Shaping a nanobody against an Enterobacter Ea22-like protein

How does a binder grip a helical surface where greasy and charged groups lie side by side? It has to cover the leucines, alanines and a phenylalanine while leaving nearby arginines and acids with either water or a polar partner. This is the problem posed by a site on an ead/Ea22-like family protein from the Enterobacter cloacae complex.

Target sequence: MSNIDKHALREAAEKALPAMQRLLMMPNDELFDEVLLNVDGDVDAANAFNLLAGPENVLALLDELEAAEKRIAEHDRKCDEQYLLGMRAGWNFGTLEDADGFDAAYASRSKLIEAERAATAGKGEAS

Starting nanobody: QVQLQESGGGLVQAGGSLRLSCAASGSDISILYAGWYRQAPGKEREQVAGIAYSGSTEYADSVKGRFTISRDNDTVYLQMNSLKPEDTAVYYCAALIQDYGNYGLIGEYWGQGTQVTVSS

A model of the two together, with the target as the first chain:
């Protein structure tokens, strides 16, 4: 899978967007005021972005998006499956009065969830 | 990957006995519930016995008093006594297994089946 430098692409786009907006707003005959002294910088920023956002990188981003969408769909299917399997396990625990089995399964899963949340909280990120 | 492997089927005369085994393969797993199921030709699959994590058991009326389900770690057994020709079927083991090596997810697993034939 391609590994695009998203930070570099984002930084270039952030610089290029206002530069392209300024270039687009230029009147046909406005070439000698203070704004025009910075035209080469705006063109350079636009060109730097265009070199980074070529067809190859756009296709790589689209491939990443499609792969992410497939992973989400697969996770949704796994969530649905686990919901139904959990209901079946709970039914068996109840009909067989298997409190030990319920407690063991619940505690084991709860420990794993708490360990994952602790690792995520240590990174200080929001999803 | 978790798999179930059955053994112990075969041909036996009426009144005889067989012992089926079902071994769950995999590291760091727990069987939450296991059952033995059977399917005779032209009939629907039916559960004959089940066993909980705690060891609590249940049986179909047609096999009560003759069949005994038990478990030992990751292996489930079906002791079949006083066999009748109507017990002839393919016997399947199935289990709900929690896989601690896979984030504690629960899976449903089925064996390939083992033939039990009871001659009259």

All structures and binding changes here are computed predictions, not laboratory measurements. Residues are numbered sequentially along each chain, without an antibody numbering scheme.

In the starting model, the binder's CDR1 loop lies against target N92, F93, L96 and A105, and CDR2 gathers around target D98. CDR3 reaches across helical residues from target Q82 to E116. Both chains have an L96, so the two need keeping apart. Every swap is in the binder, and each candidate is built from and compared with the best design so far.

1. The first candidate combines Y53E and Y100W, and predicted binding is weaker. Binder Y53 originally rests on target D100, G101 and A104, while binder Y100 lies against target S108. A glutamate may be repelled by target D98 and D100, but the candidate has no reliable pose, and either swap could be responsible. Both are dropped.

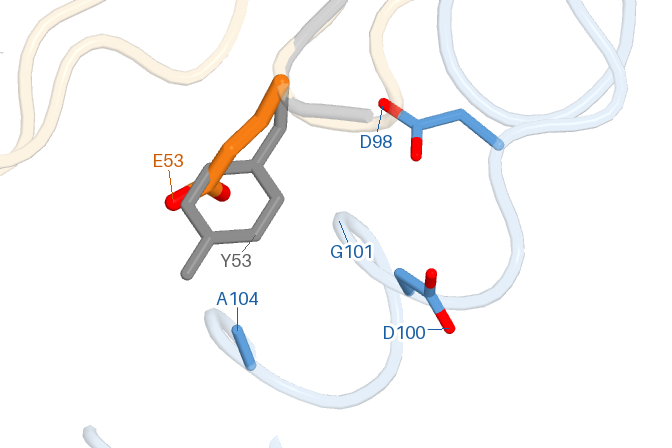
Y53E is laid onto the earlier pose near target D98, D100, G101 and A104, with the old side chain gray, the new one orange and target residues blue. Here and below, any dashes link polar atoms that lie close in one sampled model; the discussion ignores those that don't recur across predictions.

2. E58M with G104R is predicted to impair binding. Beforehand, binder E58 leans on target L96, and binder G104 only grazes target R109 and L112. Arginine would bring bulk and positive charge close to another arginine, a plausible cost, though the new contacts are uncertain and the swaps are not tested separately. The starting design stays.

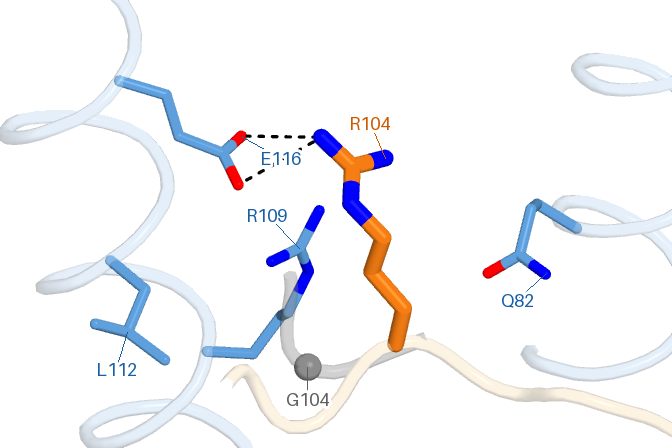
G104R is shown with target Q82, R109, L112 and E116.

3. For Y33F and G107A together, the predicted effect is negative. Binder Y33 in CDR1 sits against target N92 and L96, and binder G107 in CDR3 brushes target L85. The pair merely removes a hydroxyl and adds a methyl, yet the binder can no longer be placed with confidence. The contacts do not reveal which change matters, and neither is kept.

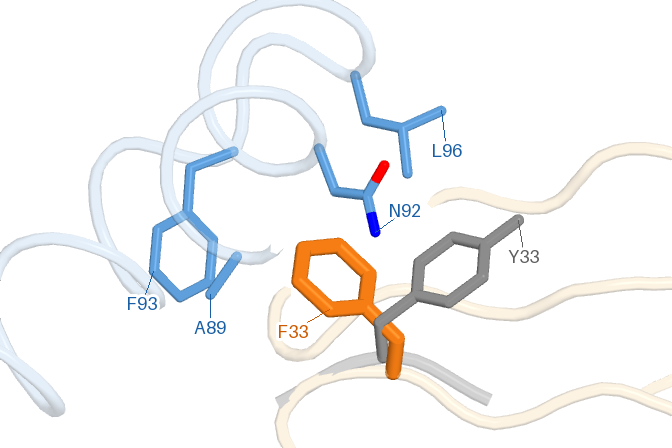
Y33F is shown beside target A89, N92, F93 and L96.

4. L96I, alone in CDR3, weakens predicted binding and is discarded. The binder's leucine fits against target R88 and A89. Isoleucine is just as large and similarly greasy, but it branches closer to the backbone. No dependable pose emerges, so a need for leucine's particular shape is an inference.

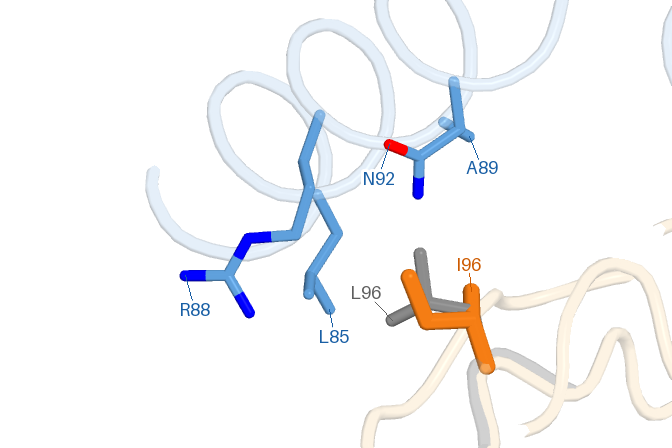
Binder L96I is shown with target L85, R88, A89 and N92.

5. With L32F in CDR1, predicted binding is weaker. Binder L32 touches target F93 and A105, a nonpolar patch. Phenylalanine preserves that chemistry, but its broad, rigid ring may not fit the available space. Where the ring would settle is unclear, and the leucine remains.

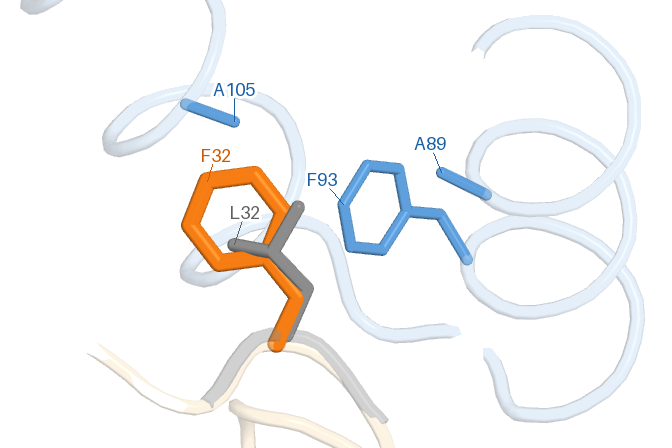
L32F is overlaid on the earlier pose beside target A89, F93 and A105.

6. Pairing L32T with S54F has a negative predicted effect. Threonine offers target F93 and A105 less nonpolar surface than leucine does, and phenylalanine cannot make the side-chain hydrogen bond that binder S54 gives target D98. Either loss could matter, but there is no trustworthy pose to check, and the pair is set aside.

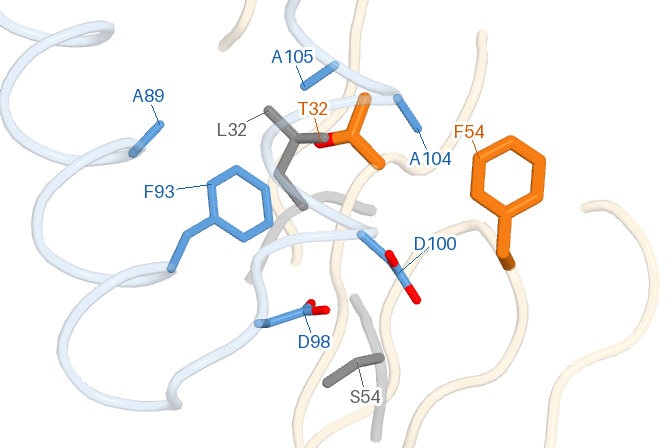
L32T and S54F appear among target A89, F93, D98, D100, A104 and A105.

7. Two CDR3 swaps, Y103L and L105M, are predicted to improve binding. Binder L103 keeps the backbone hydrogen bond to target R109 and the contact with target L112. It gives up the tyrosine's packing against R109, and it touches target E116 instead of hydrogen bonding to it. Binder M105 meets target Q82 as the leucine did, while binder Y100 gains a contact with target L112. The loop may sit more snugly on the helix, although neither swap can be credited alone. This becomes the best design so far.

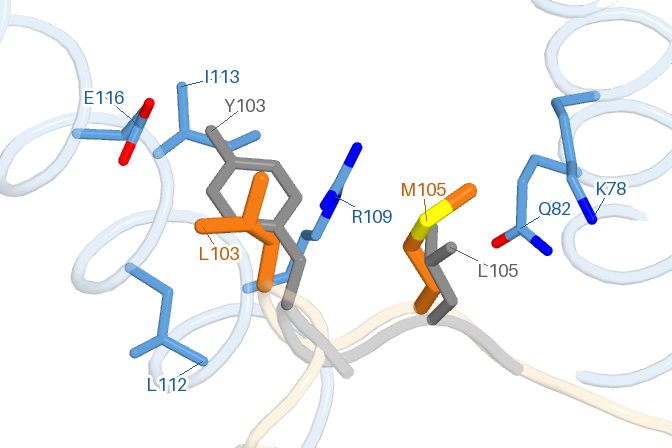
Y103L and L105M are shown with target K78, Q82, R109, L112, I113 and E116.

8. The candidate carrying L32N and Y53F has much weaker predicted binding and is dropped. Asparagine puts a polar amide where leucine covered target F93 and A105, and burying an amide without a partner is usually costly. Phenylalanine removes the hydroxyl from the ring that lies over target D100, G101 and A104. With the pose unresolved, the loss cannot be divided between them.

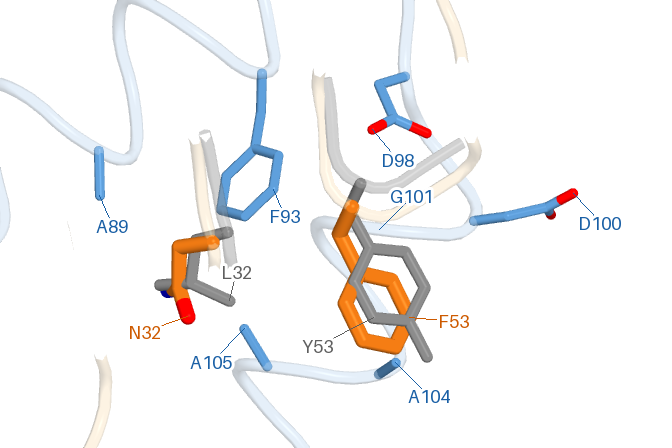
Y53F and L32N appear with target residues including F93, D98, D100, G101, A104 and A105.

9. L96V is predicted to impair binding severely. Valine is shorter than the binder's leucine and may fail to reach target R88 and A89, though its placement is uncertain. Like isoleucine, it branches at the first side-chain carbon. The two results suggest that this position prefers a branch farther out, and leucine is retained.

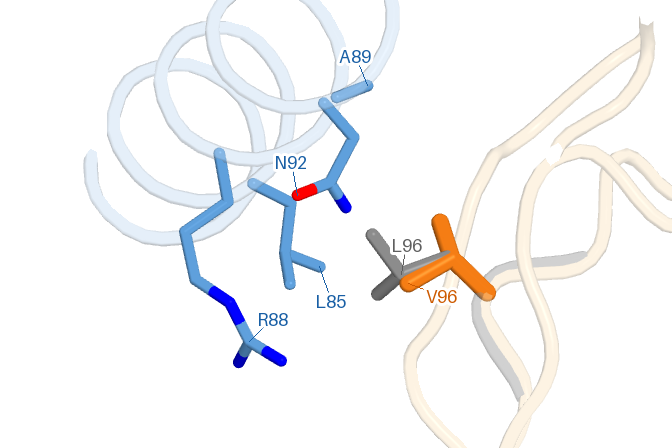
Binder L96V is laid onto the earlier pose near target L85, R88, A89 and N92.

10. The predicted effect of I106T in CDR3 is strongly negative. Binder I106 rests against target L85 and makes a backbone hydrogen bond to target Q82. Threonine branches similarly but is smaller and carries a hydroxyl, so it probably makes a poor partner for that leucine. The candidate yields no reliable pose and goes no further.

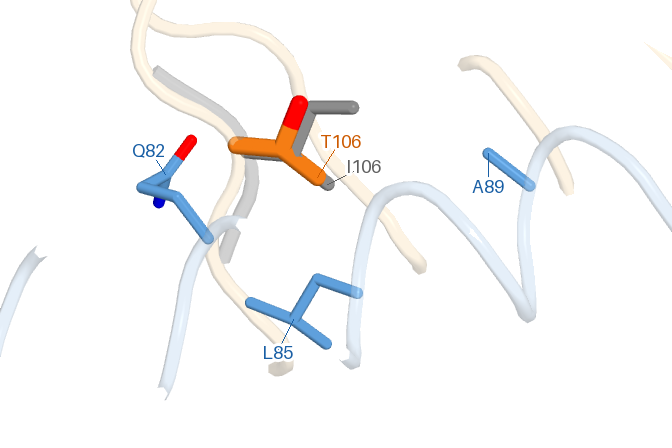
I106T is shown next to target Q82, L85 and A89.

11. Y53S on its own gives weaker predicted binding. In principle serine could keep the backbone hydrogen bond to target D98, but it cannot span target D100, G101 and A104 as the ring does. Glycine and alanine leave a shallow patch on a helix that a flat side chain can cover. Losing that cover is a likely cost, though the new arrangement is undetermined, and tyrosine stays.

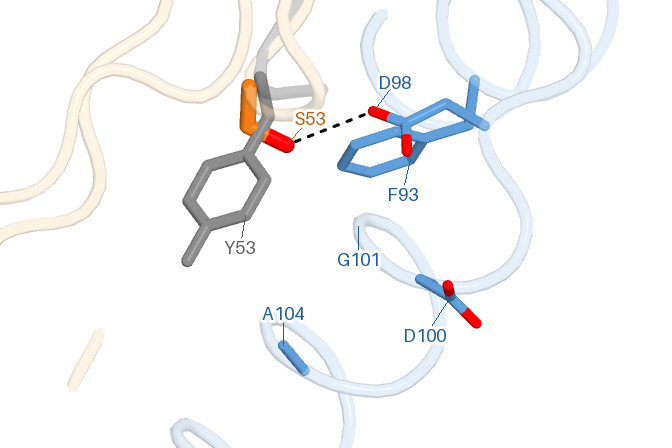
Y53S is shown with target F93, D98, D100, G101 and A104.

12. After Y33N, predicted binding is far weaker. The binder's tyrosine lies against target N92 and L96, and a short amide probably cannot replace its broad surface. No convincing pose is available to confirm this, but the single swap does show that the prediction depends heavily on this CDR1 position. It is not kept.

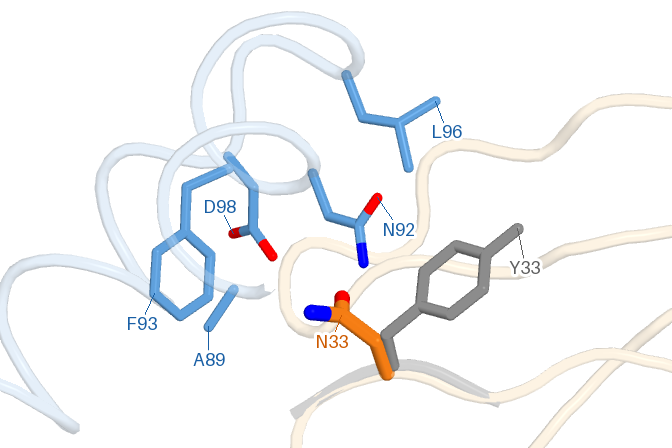
Y33N is overlaid on the earlier pose with target A89, N92, F93, L96 and D98.

13. Y100Q together with I106T is predicted to impair binding. The pair removes a ring from target S108 and L112 and again puts a polar group where isoleucine met target L85. The loss is milder than with I106T alone, so glutamine may offset some of it, but neither candidate has a pose firm enough to explain how. Both swaps are left behind.

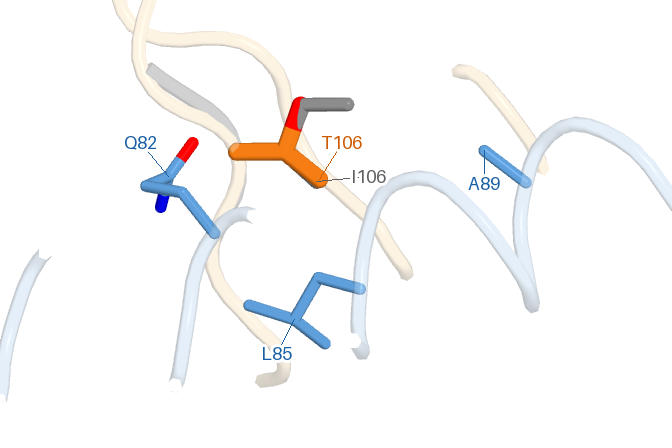
I106T is shown in this candidate with target Q82, L85 and A89.

14. S54G in CDR2 has a negative predicted effect. Glycine keeps the backbone hydrogen bond to target D98 but loses the one made by serine's hydroxyl. Farther away, binder L103 also loses its contact with target L112. A carboxylate can accept several hydrogen bonds, and this one appears to benefit from both, so serine is retained.

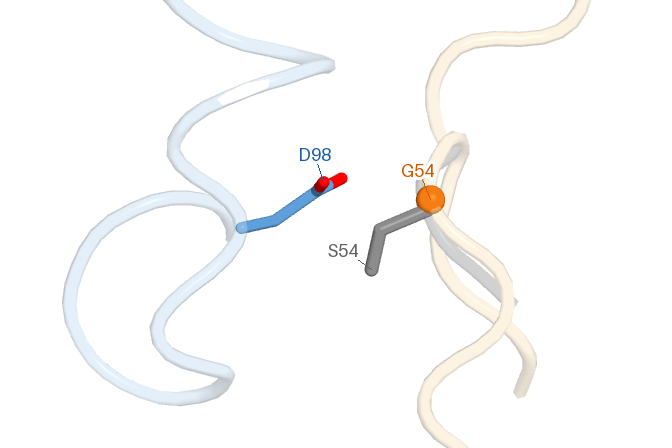
S54G is shown beside target D98.

15. With I106L, predicted binding is stronger. Leucine keeps both the backbone hydrogen bond to target Q82 and the contact with target L85, while binder L96 loses its contact with target R88. These contacts do not explain the gain. Taken with the threonine results, it suggests that the position needs a nonpolar side chain and accommodates leucine's shape more easily. The swap joins Y103L and L105M in the best design so far.

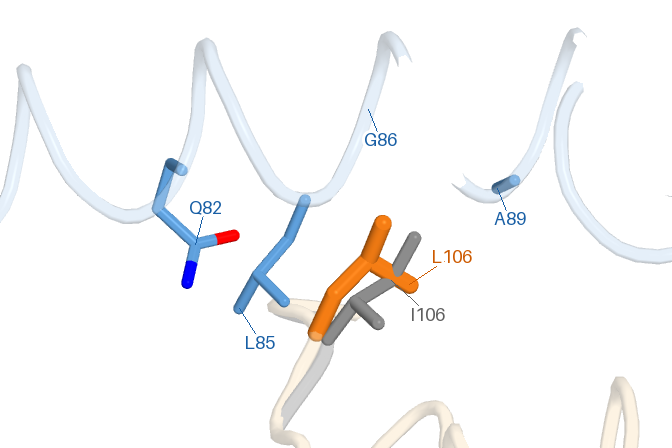
I106L is shown with target Q82, L85, G86 and A89.

16. Combining A52G and Y100H has a positive predicted effect. Without its methyl, binder position 52 only skims target L96 and D98, while nearby binder S56 now touches target L96 and hydrogen bonds to its backbone. In CDR3, histidine trades the tyrosine's packing against target S108 and L112 for a hydrogen bond to S108. Glycine may let CDR2 settle differently, and histidine may suit the serine better, but their contributions are not separated. Both are carried forward.

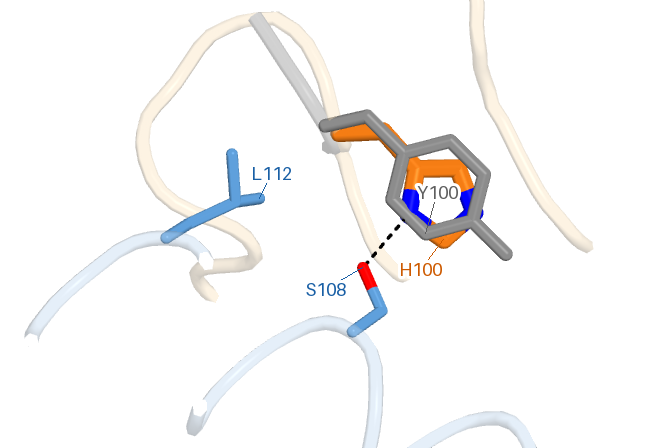
Y100H is shown beside target S108 and L112.

17. Y53R with M105L weakens predicted binding. Arginine retains the backbone hydrogen bond to target D98 and touches target G101, but loses target D100 and A104. It forms no salt bridge despite the nearby acids. The restored binder L105 meets target Q82 and also target R109. Reduced coverage at position 53 would agree with the Y53S result, although the leucine may contribute too. Neither swap is adopted.

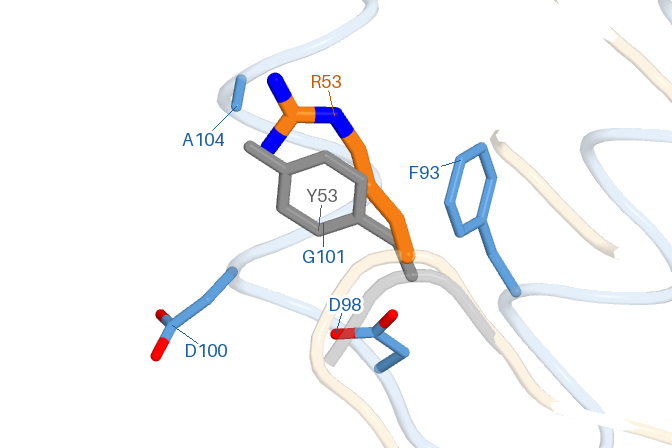
Y53R is shown with target F93, D98, D100, G101 and A104.

18. S56G and L103M leave predicted binding about the same. Glycine gives up the serine's hydrogen bond and most of its contact with target L96. Methionine reproduces the leucine's backbone hydrogen bond to target R109 and its contacts with target L112 and E116. Either the serine's bond is dispensable or the two swaps offset each other. The best design so far is unchanged.

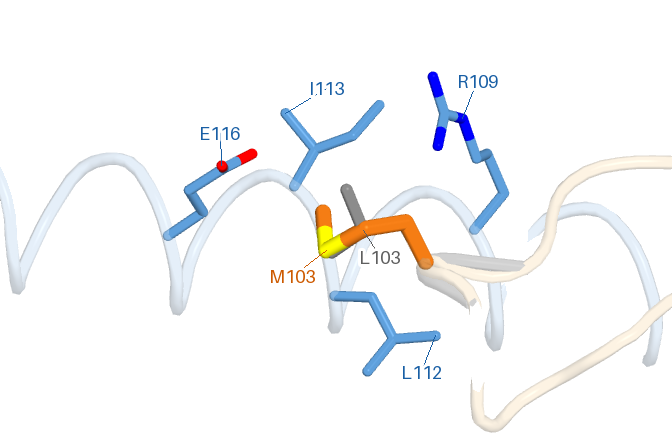
L103M is shown with target R109, L112, I113 and E116.

The best design overall is candidate 16, which carries A52G, Y100H, Y103L, L105M and I106L. Its predicted binding is much stronger than that of the starting nanobody, and its interface is modelled with moderate confidence.

Final nanobody: QVQLQESGGGLVQAGGSLRLSCAASGSDISILYAGWYRQAPGKEREQVAGIGYSGSTEYADSVKGRFTISRDNDTVYLQMNSLKPEDTAVYYCAALIQDHGNLGMLGEYWGQGTQVTVSS

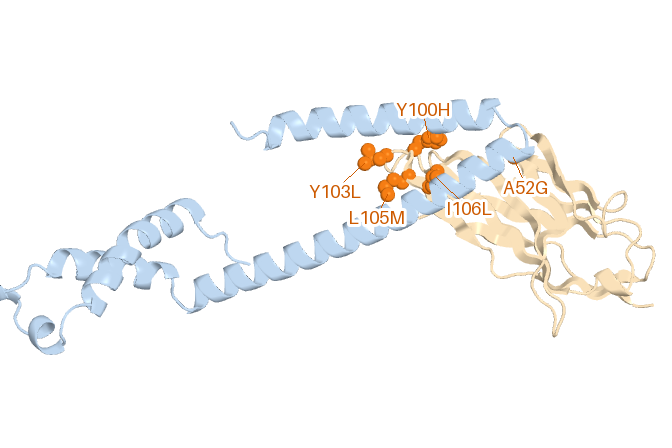
The whole final complex is shown with the target pale blue, the binder pale orange and the side chains that differ from the start as orange spheres.

Against this target, the predictions favor closely fitted nonpolar side chains at the heart of the interface. Binder L32 covers target F93 and A105, binder Y33 covers target N92 and L96, and the binder's leucines at 96 and 106 gather around target L85 and A89. Shape matters as well as greasiness, since leucine is preferred to isoleucine at both positions. In CDR2, they favor tyrosine at 53 over the shallow patch at target G101 and A104, with serine at 54 to hydrogen bond to target D98.

The support for binder G52, H100, L103 and M105 is less direct, because they arrive in pairs. It points to a minimal residue at 52, a hydrogen-bonding partner for target S108 at 100, and nonpolar chains at 103 and 105. Binder Q98 bonds to the backbone of target A105, and binder E108 forms a salt bridge with target R88, though neither is tested by a swap. The predictions argue against small polar residues at binder positions 33, 53 and 106, a bulky ring at 32, branching near the backbone at 96, and removal of the hydroxyl at 54.